# Nanobody substitutions against a DUF4367 protein

The target is a DUF4367 domain-containing protein from *Eubacterium cellulosolvens*.

Target sequence: MKKKHFKTAVCAALIGSMLLASGCGDTKAVEASEFKTAMKKLGLEINDQSAEYKDQGADAVIVGYVKDEYQMELYHFKEKEQADQTYTKLTDQLIEGYEGTDGYSIEKKQANNKNTAVVTGDGNYFEAVLIDTTLVYGVTSNGSEHKDEIKKAFDEIGY

Starting nanobody, numbered sequentially along its chain: QVQLVETGGGLVQPGGSLRLSCTASGFTFSNYYTTWYRQAPGKQRELVAVIYSASNITNYTDSVRGRFTISRDNTKNMVYLQMNSLKPEDTAVYYCNVLFLDSWGQGTQVTVSS

Computed backbone of the complex, before any changes:
């Protein structure tokens, strides 16, 4: 299955004086503390893995999860090149795992300072969002029972 | 130093089973994504299975779903791939990989043949 486009960027919904896509749809990267607070508010357990990633160029790694069901992960990288490379490796893994599989769709989108990759189908939902040096990633168990929980989590951090 | 070693490969008949193991030194599997990949001769390396940190969510490619099971034993710091109902097309060198450490083992050969 070829990638499907996300619905048109948020700027389309704000059209009024549109044509300013870069100024209209910019999204602020969530801070690690804000992410942790948001995940706790939603009832997710928190696992702070920052110490384990110190030599991998990330100074914050926070996982919010519901055991065996779904999880949200934040990675804050010190350098943009590392963030970009990690986003590419992660999204290539997602695409490689499902490319050509009936019933799956793969969408990649760039709008302003935000890169998004979404894989859906066969009860699975994966979403990776890179804003500047912050990567946020949501994944469900096999089965799409928790797509709405992932989307709610992204909404809670203003994504 | 981060190091990964795959073991458990071998020659098996179609319909048989094998259990691959990935052992690690220099880090703890429980905090990382661990992925099994495989590469058949003349083909690109392909994803087989993933086990995620924290929640222990697992995911599989369609070609192995229902036949293979990835698991982690935190007390032994090991990751496994249980392979059942093996087919000739499963013949490959199998690698474990930890994405965010960019670490690969040497691989273990699995051959499914009569």
């Amino acid at each position: 299955m070829k990638k499907k486009h996300f619905k048109t960027a948020v700027c389309a919904a704000l059209i009024g004086s549109m044509l300013l896509a870069s100024g209209c749809g910019d999204t602020k990267a969530v801070e690690a503390s804000e992410f942790k607070t948001a995940m706790k508010k939603l009832g997710l357990e928190i696992n702070d893995q920052s110490a384990e990633y110190k030599d991998q160029g990330a100074d914050a790694v926070i996982v919010g999860y519901v055991k065996d069901e779904y999880q949200m992960e934040l990675y804050h990288f010190k350098e943009k090149e590392q963030a970009d490379q990690t986003y590419t490796k992660l999204t290539d893994q997602l695409i490689e795992g499902y490319e050509g599989t009936d019933g799956y769709s793969i969408e990649k989108k760039q709008a302003n300072n935000k890169n998004t990759a979404v894989v859906t189908g066969d009860g699975n939902y994966f979403e990776a969002v890179l804003i500047d040096t912050t990567l946020v990633y949501g994944v469900t168990s096999n089965g799409s029972e928790h797509k709405d929980e992932i989307k709610k989590a992204f909404d809670e951090i203003g994504y | 130093q981060v190091q990964l070693v795959e073991t458990g490969g071998g020659l098996v008949q179609p319909g048989g089973s094998l259990r691959l193991s990935c052992t690690a030194s220099g880090f703890t599997f429980s905090n990382y994504y661990t992925t099994w990949y495989r590469q058949a001769p003349g083909k690109q390396r392909e994803l087989v299975a993933v086990i995620y940190s924290a929640s222990n969510i697992t995911n599989y490619t369609d070609s192995v779903r229902g036949r293979f099971t990835i698991s982690r034993d935190n007390t032994k710091n090991m990751v496994y791939l249980q392979m059942n109902s093996l087919k000739p097309e499963d013949t490959a060198v199998y690698y474990c990989n930890v994405l965010f450490l960019d670490s690969w083992g040497q691989g273990t050969q699995v051959t499914v043949s009569s």

All structures and binding effects here are model predictions, not experimental measurements.

## 1. Binder positions 33, 59, 100 and 102

The first step changed tyrosine 33 to leucine, asparagine 59 to glycine, phenylalanine 100 to serine and aspartate 102 to histidine. On the target, Tyr33 had contacted Glu73 and Tyr137, Asn59 Phe126, and Phe100 Tyr53, Tyr75 and Thr86, while Asp102 formed a salt bridge with Lys89.

The predicted loss was large, with no reliable pose. Disturbing contacts in all three binding loops (CDRs) probably cost too much.

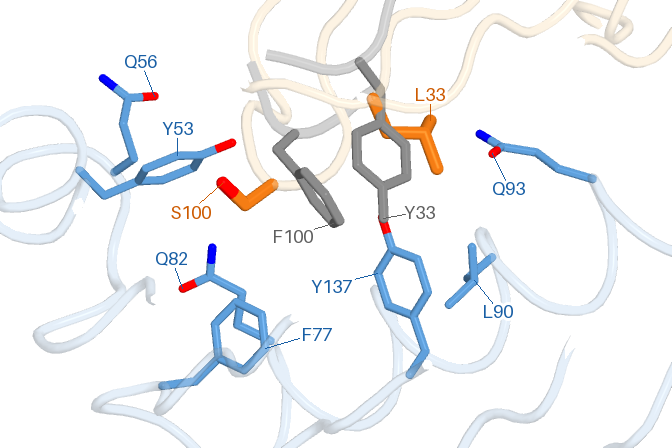
Phenylalanine 100 to serine and tyrosine 33 to leucine (old side chains gray, new orange), with target Tyr53, Phe77 and Tyr137 in blue. In every panel, a dashed line is a polar contact in that particular model; the text counts only contacts that most of the models share.

## 2. Binder positions 33, 58 and 100

Next came tyrosine 33 to tryptophan, threonine 58 to aspartate and phenylalanine 100 to alanine. Thr58, in CDR2, had only grazed target Asn142.

The modelled interface deteriorated sharply, and its placement became uncertain. Alanine, like serine, may be too small to replace the ring at 100.

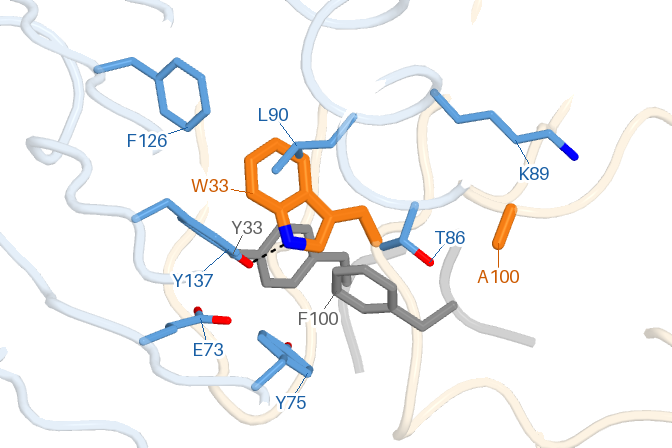
Tyrosine 33 to tryptophan and phenylalanine 100 to alanine, with target Glu73, Tyr75 and Tyr137.

## 3. Binder positions 31, 53 and 54

This step combined asparagine 31 to aspartate, serine 53 to leucine and alanine 54 to valine. Asn31 had hydrogen-bonded to target Glu52, Ser53 to target Gln49, and Ala54 had rested against target Tyr65.

The combination was computed to be favorable and became the incumbent, the best design so far. Asp31 made little contact, but Leu53 packed against target Tyr53, Val63 and Glu73, and Val54 against target Asn47, Gln49, Val63 and Tyr65. Covering this partly nonpolar surface plausibly outweighed the lost hydrogen bonds.

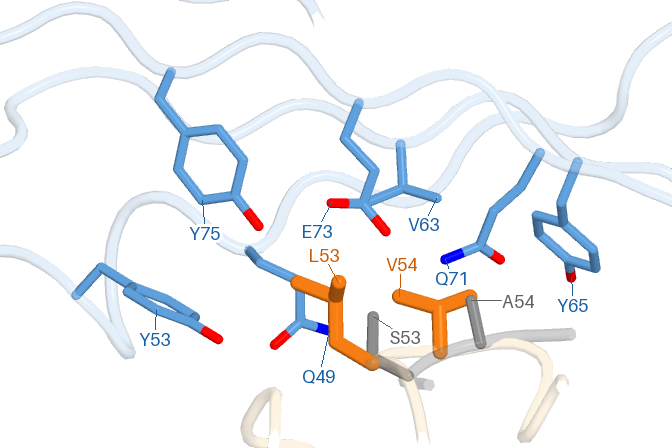
Serine 53 to leucine and alanine 54 to valine, with target Tyr53, Val63 and Tyr65.

## 4. Binder positions 33, 52 and 58

The substitutions were tyrosine 33 to phenylalanine, tyrosine 52 to glutamate and threonine 58 to arginine. In the incumbent, Tyr33 lay against target Leu90 and Tyr137, Tyr52 contacted target Tyr137 and Val139, and Thr58 made a backbone hydrogen bond with target Asn142.

A predicted gain followed, and all three were kept. Phe33 added target Gln93, and Arg58 preserved the backbone bond. Glu52 retained target Val139 but sat near the like-charged Glu73, so the contacts do not readily explain the gain.

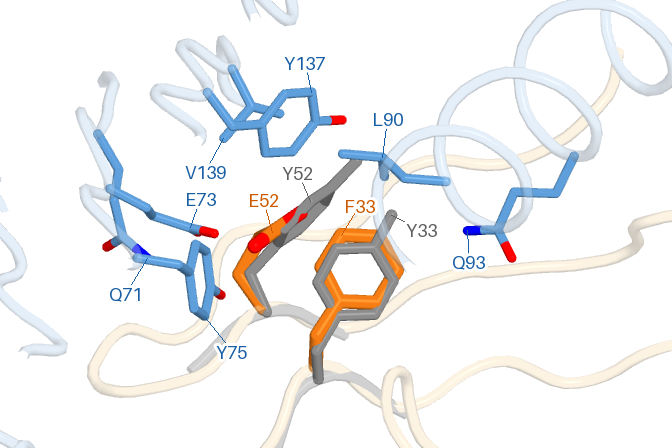
Tyrosine 33 to phenylalanine and tyrosine 52 to glutamate, with target Glu73, Leu90 and Tyr137.

## 5. Binder positions 55, 57 and 59

Within CDR2, the step changed serine 55 to asparagine, isoleucine 57 to valine and asparagine 59 to phenylalanine. On the target, Ser55 had hydrogen-bonded to Gln71, Ile57 had covered Tyr70, Gln71 and Ser141, and Asn59 had contacted Phe126 and the Thr140 backbone.

The result was computed to be strongly unfavorable. Asn55 gained hydrogen bonds, but Val57 kept only target Ser141, and Phe59 lay instead against the target helix around Leu94. The new contacts apparently could not replace the old.

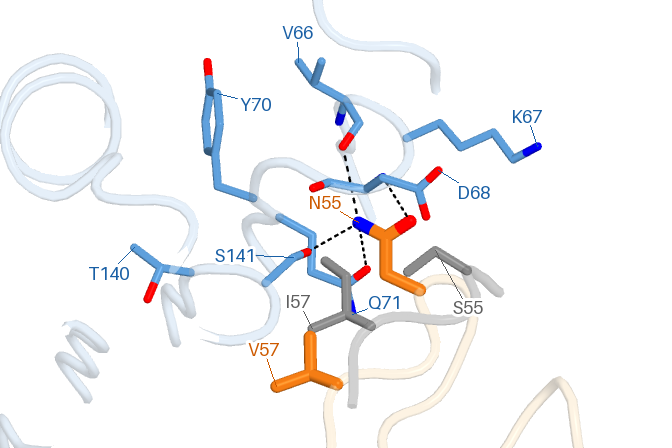
Serine 55 to asparagine and isoleucine 57 to valine, with target Asp68, Gln71 and Ser141.

## 6. Binder positions 52, 57 and 100

Glutamate 52 to leucine and isoleucine 57 to tyrosine were joined by phenylalanine 100 to threonine. Phe100, in CDR3, had nestled among target Tyr53, Gln56, Tyr75, Phe77 and Thr86.

This brought a large predicted loss and no dependable pose. A small polar threonine probably suits that aromatic pocket poorly.

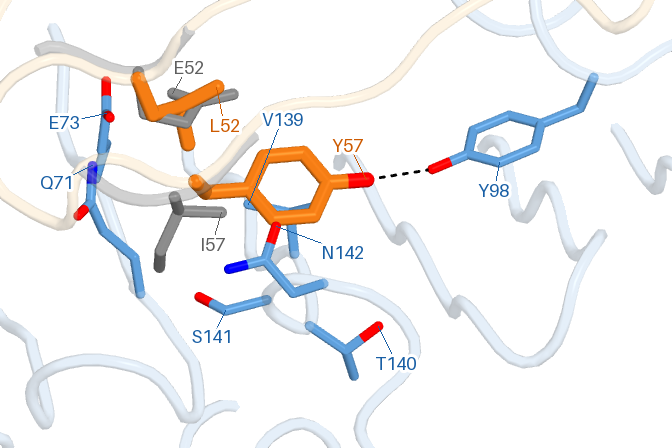
Isoleucine 57 to tyrosine and glutamate 52 to leucine, with target Gln71, Glu73 and Val139.

## 7. Binder positions 33, 52, 54 and 58

Here the substitutions were phenylalanine 33 to isoleucine, glutamate 52 to methionine, valine 54 to tyrosine and arginine 58 to threonine. Phe33 had leaned on target Leu90, Gln93 and Tyr137, and Val54 on the patch around target Val63.

The modelled interface deteriorated greatly, leaving the binding mode unresolved. Tyrosine may have crowded the space that valine filled.

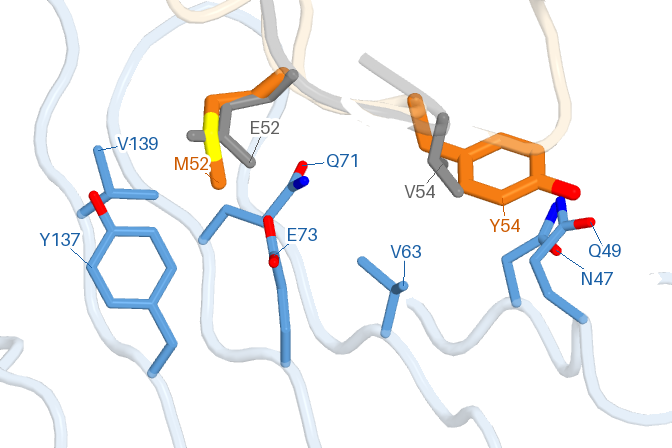
Valine 54 to tyrosine and glutamate 52 to methionine, overlaid on the earlier pose, with target Val63, Glu73 and Val139.

## 8. Binder positions 31, 52 and 57

The step introduced aspartate 31 to tyrosine, glutamate 52 to serine and isoleucine 57 to asparagine. Binder Asp31 had lain against target Glu52, and binder Glu52 near target Glu73.

The set was computed to be highly unfavorable, without a trustworthy pose. Removing two like-charge pairings was not enough, perhaps because Ile57's nonpolar packing went too.

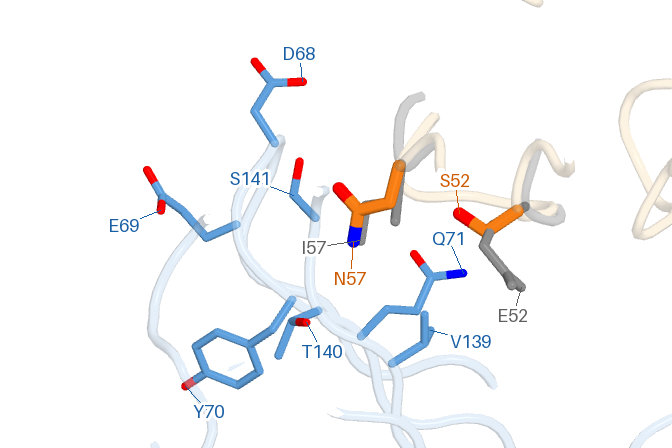
Isoleucine 57 to asparagine and glutamate 52 to serine, overlaid on the earlier pose, with target Tyr70, Gln71 and Val139.

## 9. Binder positions 52, 54 and 58

Two reversions, glutamate 52 to tyrosine and valine 54 to alanine, accompanied arginine 58 to alanine. The outgoing residues had touched the target around Val139, Val63 and Asn142, respectively.

The predicted loss was severe and the pose uncertain. Both restored residues had worked in the starting design, suggesting that their value depends on their neighbours.

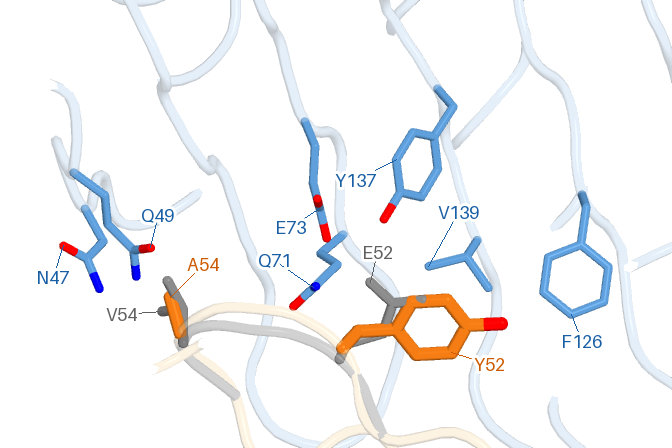
Glutamate 52 to tyrosine and valine 54 to alanine, with target Gln49, Glu73 and Tyr137.

## 10. Binder positions 57, 58 and 97

This step made isoleucine 57 to leucine, arginine 58 to asparagine and asparagine 97 to histidine. Ile57 and Arg58 had adjoined the target's Ser141–Asn142 loop, and Asn97 had hydrogen-bonded to target Lys89.

The modelled interface deteriorated markedly, and no convincing pose emerged. Leucine's different branching or the altered Lys89 partner could have contributed.

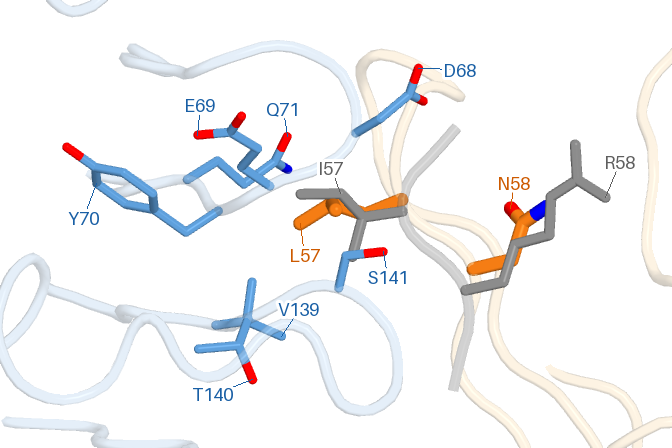
Isoleucine 57 to leucine and arginine 58 to asparagine, with target Tyr70, Gln71 and Ser141.

## 11. Binder positions 33, 52, 100 and 101

The substitutions were phenylalanine 33 to aspartate, glutamate 52 to arginine, phenylalanine 100 to leucine and leucine 101 to aspartate. Phe33 had packed near target Leu90, Glu52 had faced target Glu73, Phe100 had filled the aromatic pocket, and Leu101's backbone had bonded to target Lys89.

Together they gave a predicted gain and a new incumbent. Arg52 formed a salt bridge with target Glu73, hydrogen-bonded to target Tyr75 and lay along target Tyr137 and Val139. Leu100 and Asp101 preserved their predecessors' contacts, while Asp33 hardly reached the target. Turning repulsion into attraction is the likeliest explanation, though it was not tested alone.

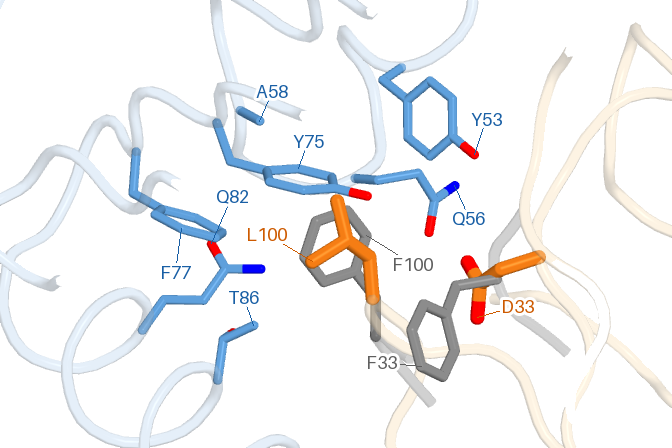
Phenylalanine 100 to leucine and phenylalanine 33 to aspartate, with target Tyr53, Tyr75 and Phe77.

## 12. Binder positions 33, 52 and 58

Next were aspartate 33 to phenylalanine, arginine 52 to leucine and arginine 58 to serine. Asp33 had only brushed target Tyr53, Arg52 had paired with target Glu73, and Arg58 with the target Asn142 backbone.

They were computed to be very unfavorable. Phe33 reached target Leu90 and Leu52 met target Gln71 and Val139, but the salt bridge and backbone bond vanished, along with several Leu53 contacts. Nonpolar packing seemingly could not compensate.

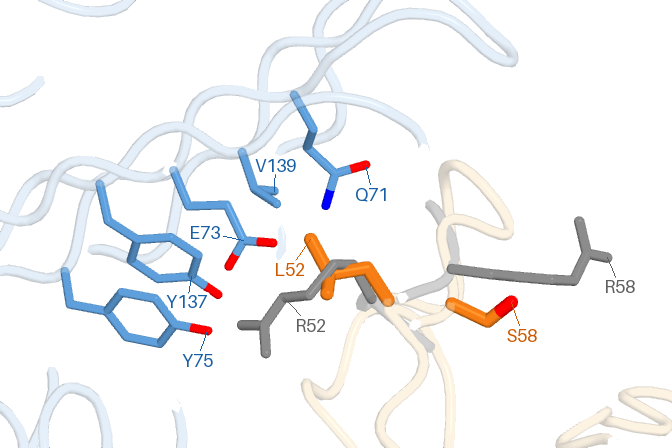
Arginine 52 to leucine and arginine 58 to serine, with target Glu73, Tyr75 and Val139.

## 13. Binder positions 29, 53 and 58

The step combined phenylalanine 29 to leucine, leucine 53 to serine and arginine 58 to threonine. Phe29, in CDR1, had rested on target Glu52 and Tyr53, Leu53 on target Tyr53, Val63 and Glu73, and Arg58 had bonded to target Asn142.

A large predicted loss resulted. Leu29 made no lasting contact, Ser53 traded packing for a hydrogen bond to target Gln49, and Thr58 lost the backbone bond. Uncovering target Tyr53 at two points probably hurt.

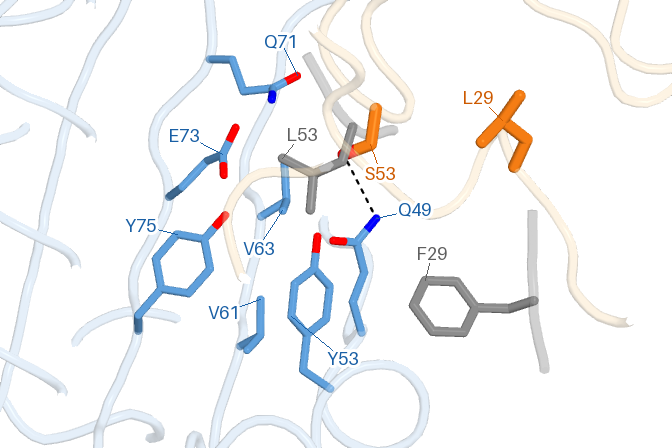
Leucine 53 to serine and phenylalanine 29 to leucine, with target Gln49, Tyr53 and Val63.

## 14. Binder positions 33, 52, 98 and 100

Aspartate 33 to serine and arginine 52 to lysine came with valine 98 to methionine and leucine 100 to lysine. Val98's backbone had bonded to target Lys89, and Leu100 had occupied the aromatic pocket.

The modelled interface deteriorated steeply, with no settled pose. Burying a charge at 100 is likely costly, and lysine at 52 may not reproduce arginine's hydrogen bonds.

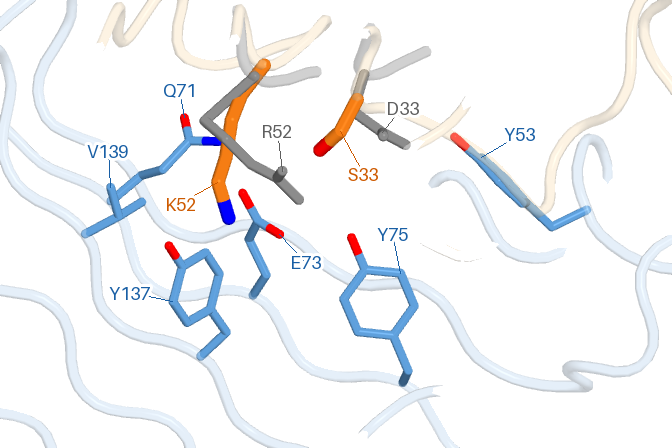
Arginine 52 to lysine and aspartate 33 to serine, overlaid on the earlier pose, with target Glu73, Tyr75 and Tyr137.

## 15. Binder positions 27, 59 and 100

This step changed phenylalanine 27 to tyrosine, asparagine 59 to aspartate and leucine 100 to proline. Phe27 had touched target Gln56, Asn59 target Phe126 and Thr140, and Leu100 the pocket around target Phe77.

The predicted loss was again large, and the pose unreliable. Proline may distort CDR3, and aspartate lacks asparagine's side-chain hydrogen-bond donor.

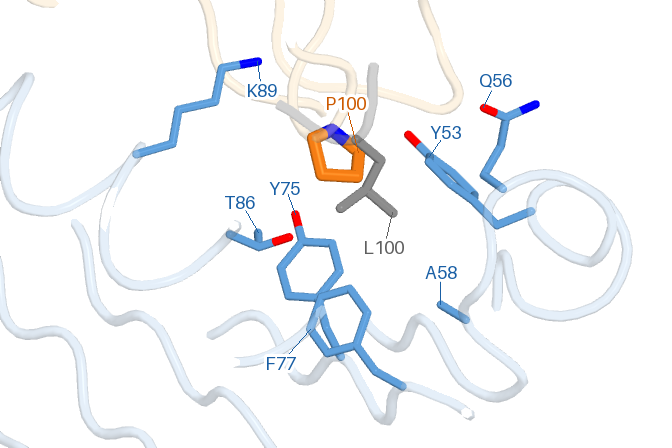
Leucine 100 to proline, overlaid on the earlier pose, with target Tyr53, Tyr75 and Phe77.

## 16. Binder positions 33, 53 and 57

The substitutions were aspartate 33 to threonine, leucine 53 to tyrosine and isoleucine 57 to arginine. Leu53 had sat against target Val63, and Ile57 along target Asp68 to Gln71 and Ser141.

The trio was computed to be strongly unfavorable and could not be placed with confidence. The larger side chains at 53 and 57 may not have fitted.

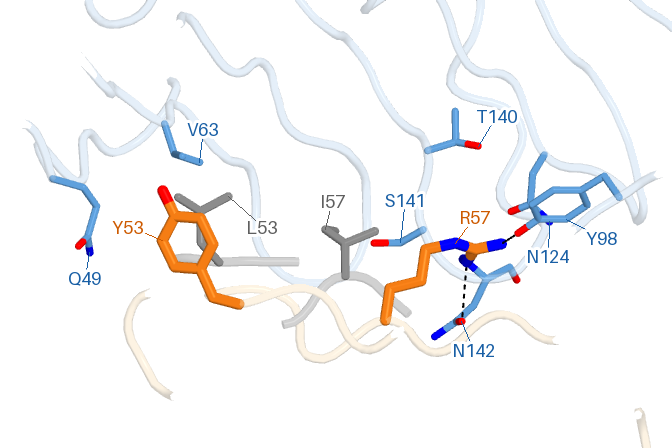
Isoleucine 57 to arginine and leucine 53 to tyrosine, with target Gln49, Val63 and Ser141.

## 17. Binder positions 53, 55, 99 and 100

The step made leucine 53 to lysine, serine 55 to alanine, leucine 99 to asparagine and leucine 100 to phenylalanine. On the target, Leu53 had contacted Val63, Ser55 Tyr65 and Gln71, Leu99 Thr86, Lys89 and Leu90, and Leu100 the aromatic pocket.

The modelled interface deteriorated, and the incumbent stayed. Lys53 formed a salt bridge with target Glu73, and Ala55 made backbone bonds to target Asp68 and Gln71. However, Asn99 turned toward target Tyr53 and Gln56, Phe100 moved out to target Leu90 and Gln93, and several bonds to target Lys89 disappeared. This CDR3 rearrangement probably outweighed the additions.

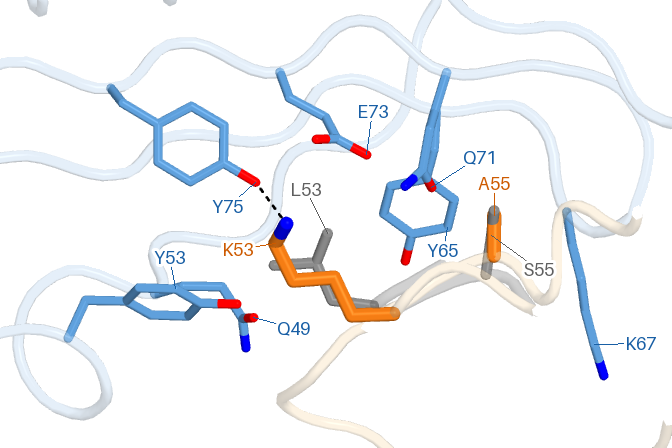
Leucine 53 to lysine and serine 55 to alanine, with target Tyr65, Gln71 and Glu73.

## The resulting design

The best design came from step 11, carried forward steps 3 and 4, and showed a large predicted gain over the start, with a confidently modelled interface.

Final sequence: QVQLVETGGGLVQPGGSLRLSCTASGFTFSDYDTTWYRQAPGKQRELVAVIRLVSNIRNYTDSVRGRFTISRDNTKNMVYLQMNSLKPEDTAVYYCNVLLDDSWGQGTQVTVSS

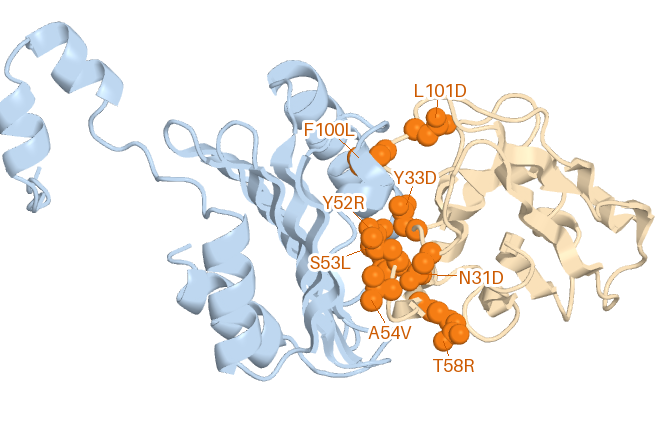
The final complex, with the target pale blue, the binder pale orange and side chains differing from the start as orange spheres.

## What the predictions favor

Because substitutions came in groups, these preferences are inferences. In CDR2, the predictions favor arginine at 52 opposite target Glu73 and Tyr75, leucine and valine at 53 and 54 over target Val63, and isoleucine at 57 beside target Tyr70. Arg58 and Asn59 supply hydrogen bonds to the target backbone at Asn142 and Thr140.

In CDR3, they favor leucine or phenylalanine at 100 among target Tyr53, Tyr75 and Phe77, leucine at 99, and a loop shape that keeps its hydrogen bonds to target Lys89. In CDR1, Phe29 helps cover target Tyr53, whereas position 33 need make little contact.

The predictions argue against small, polar, charged or proline residues at 100, aromatic bulk at 53 or 54, replacing Ile57, and trading established packing for extra hydrogen bonds.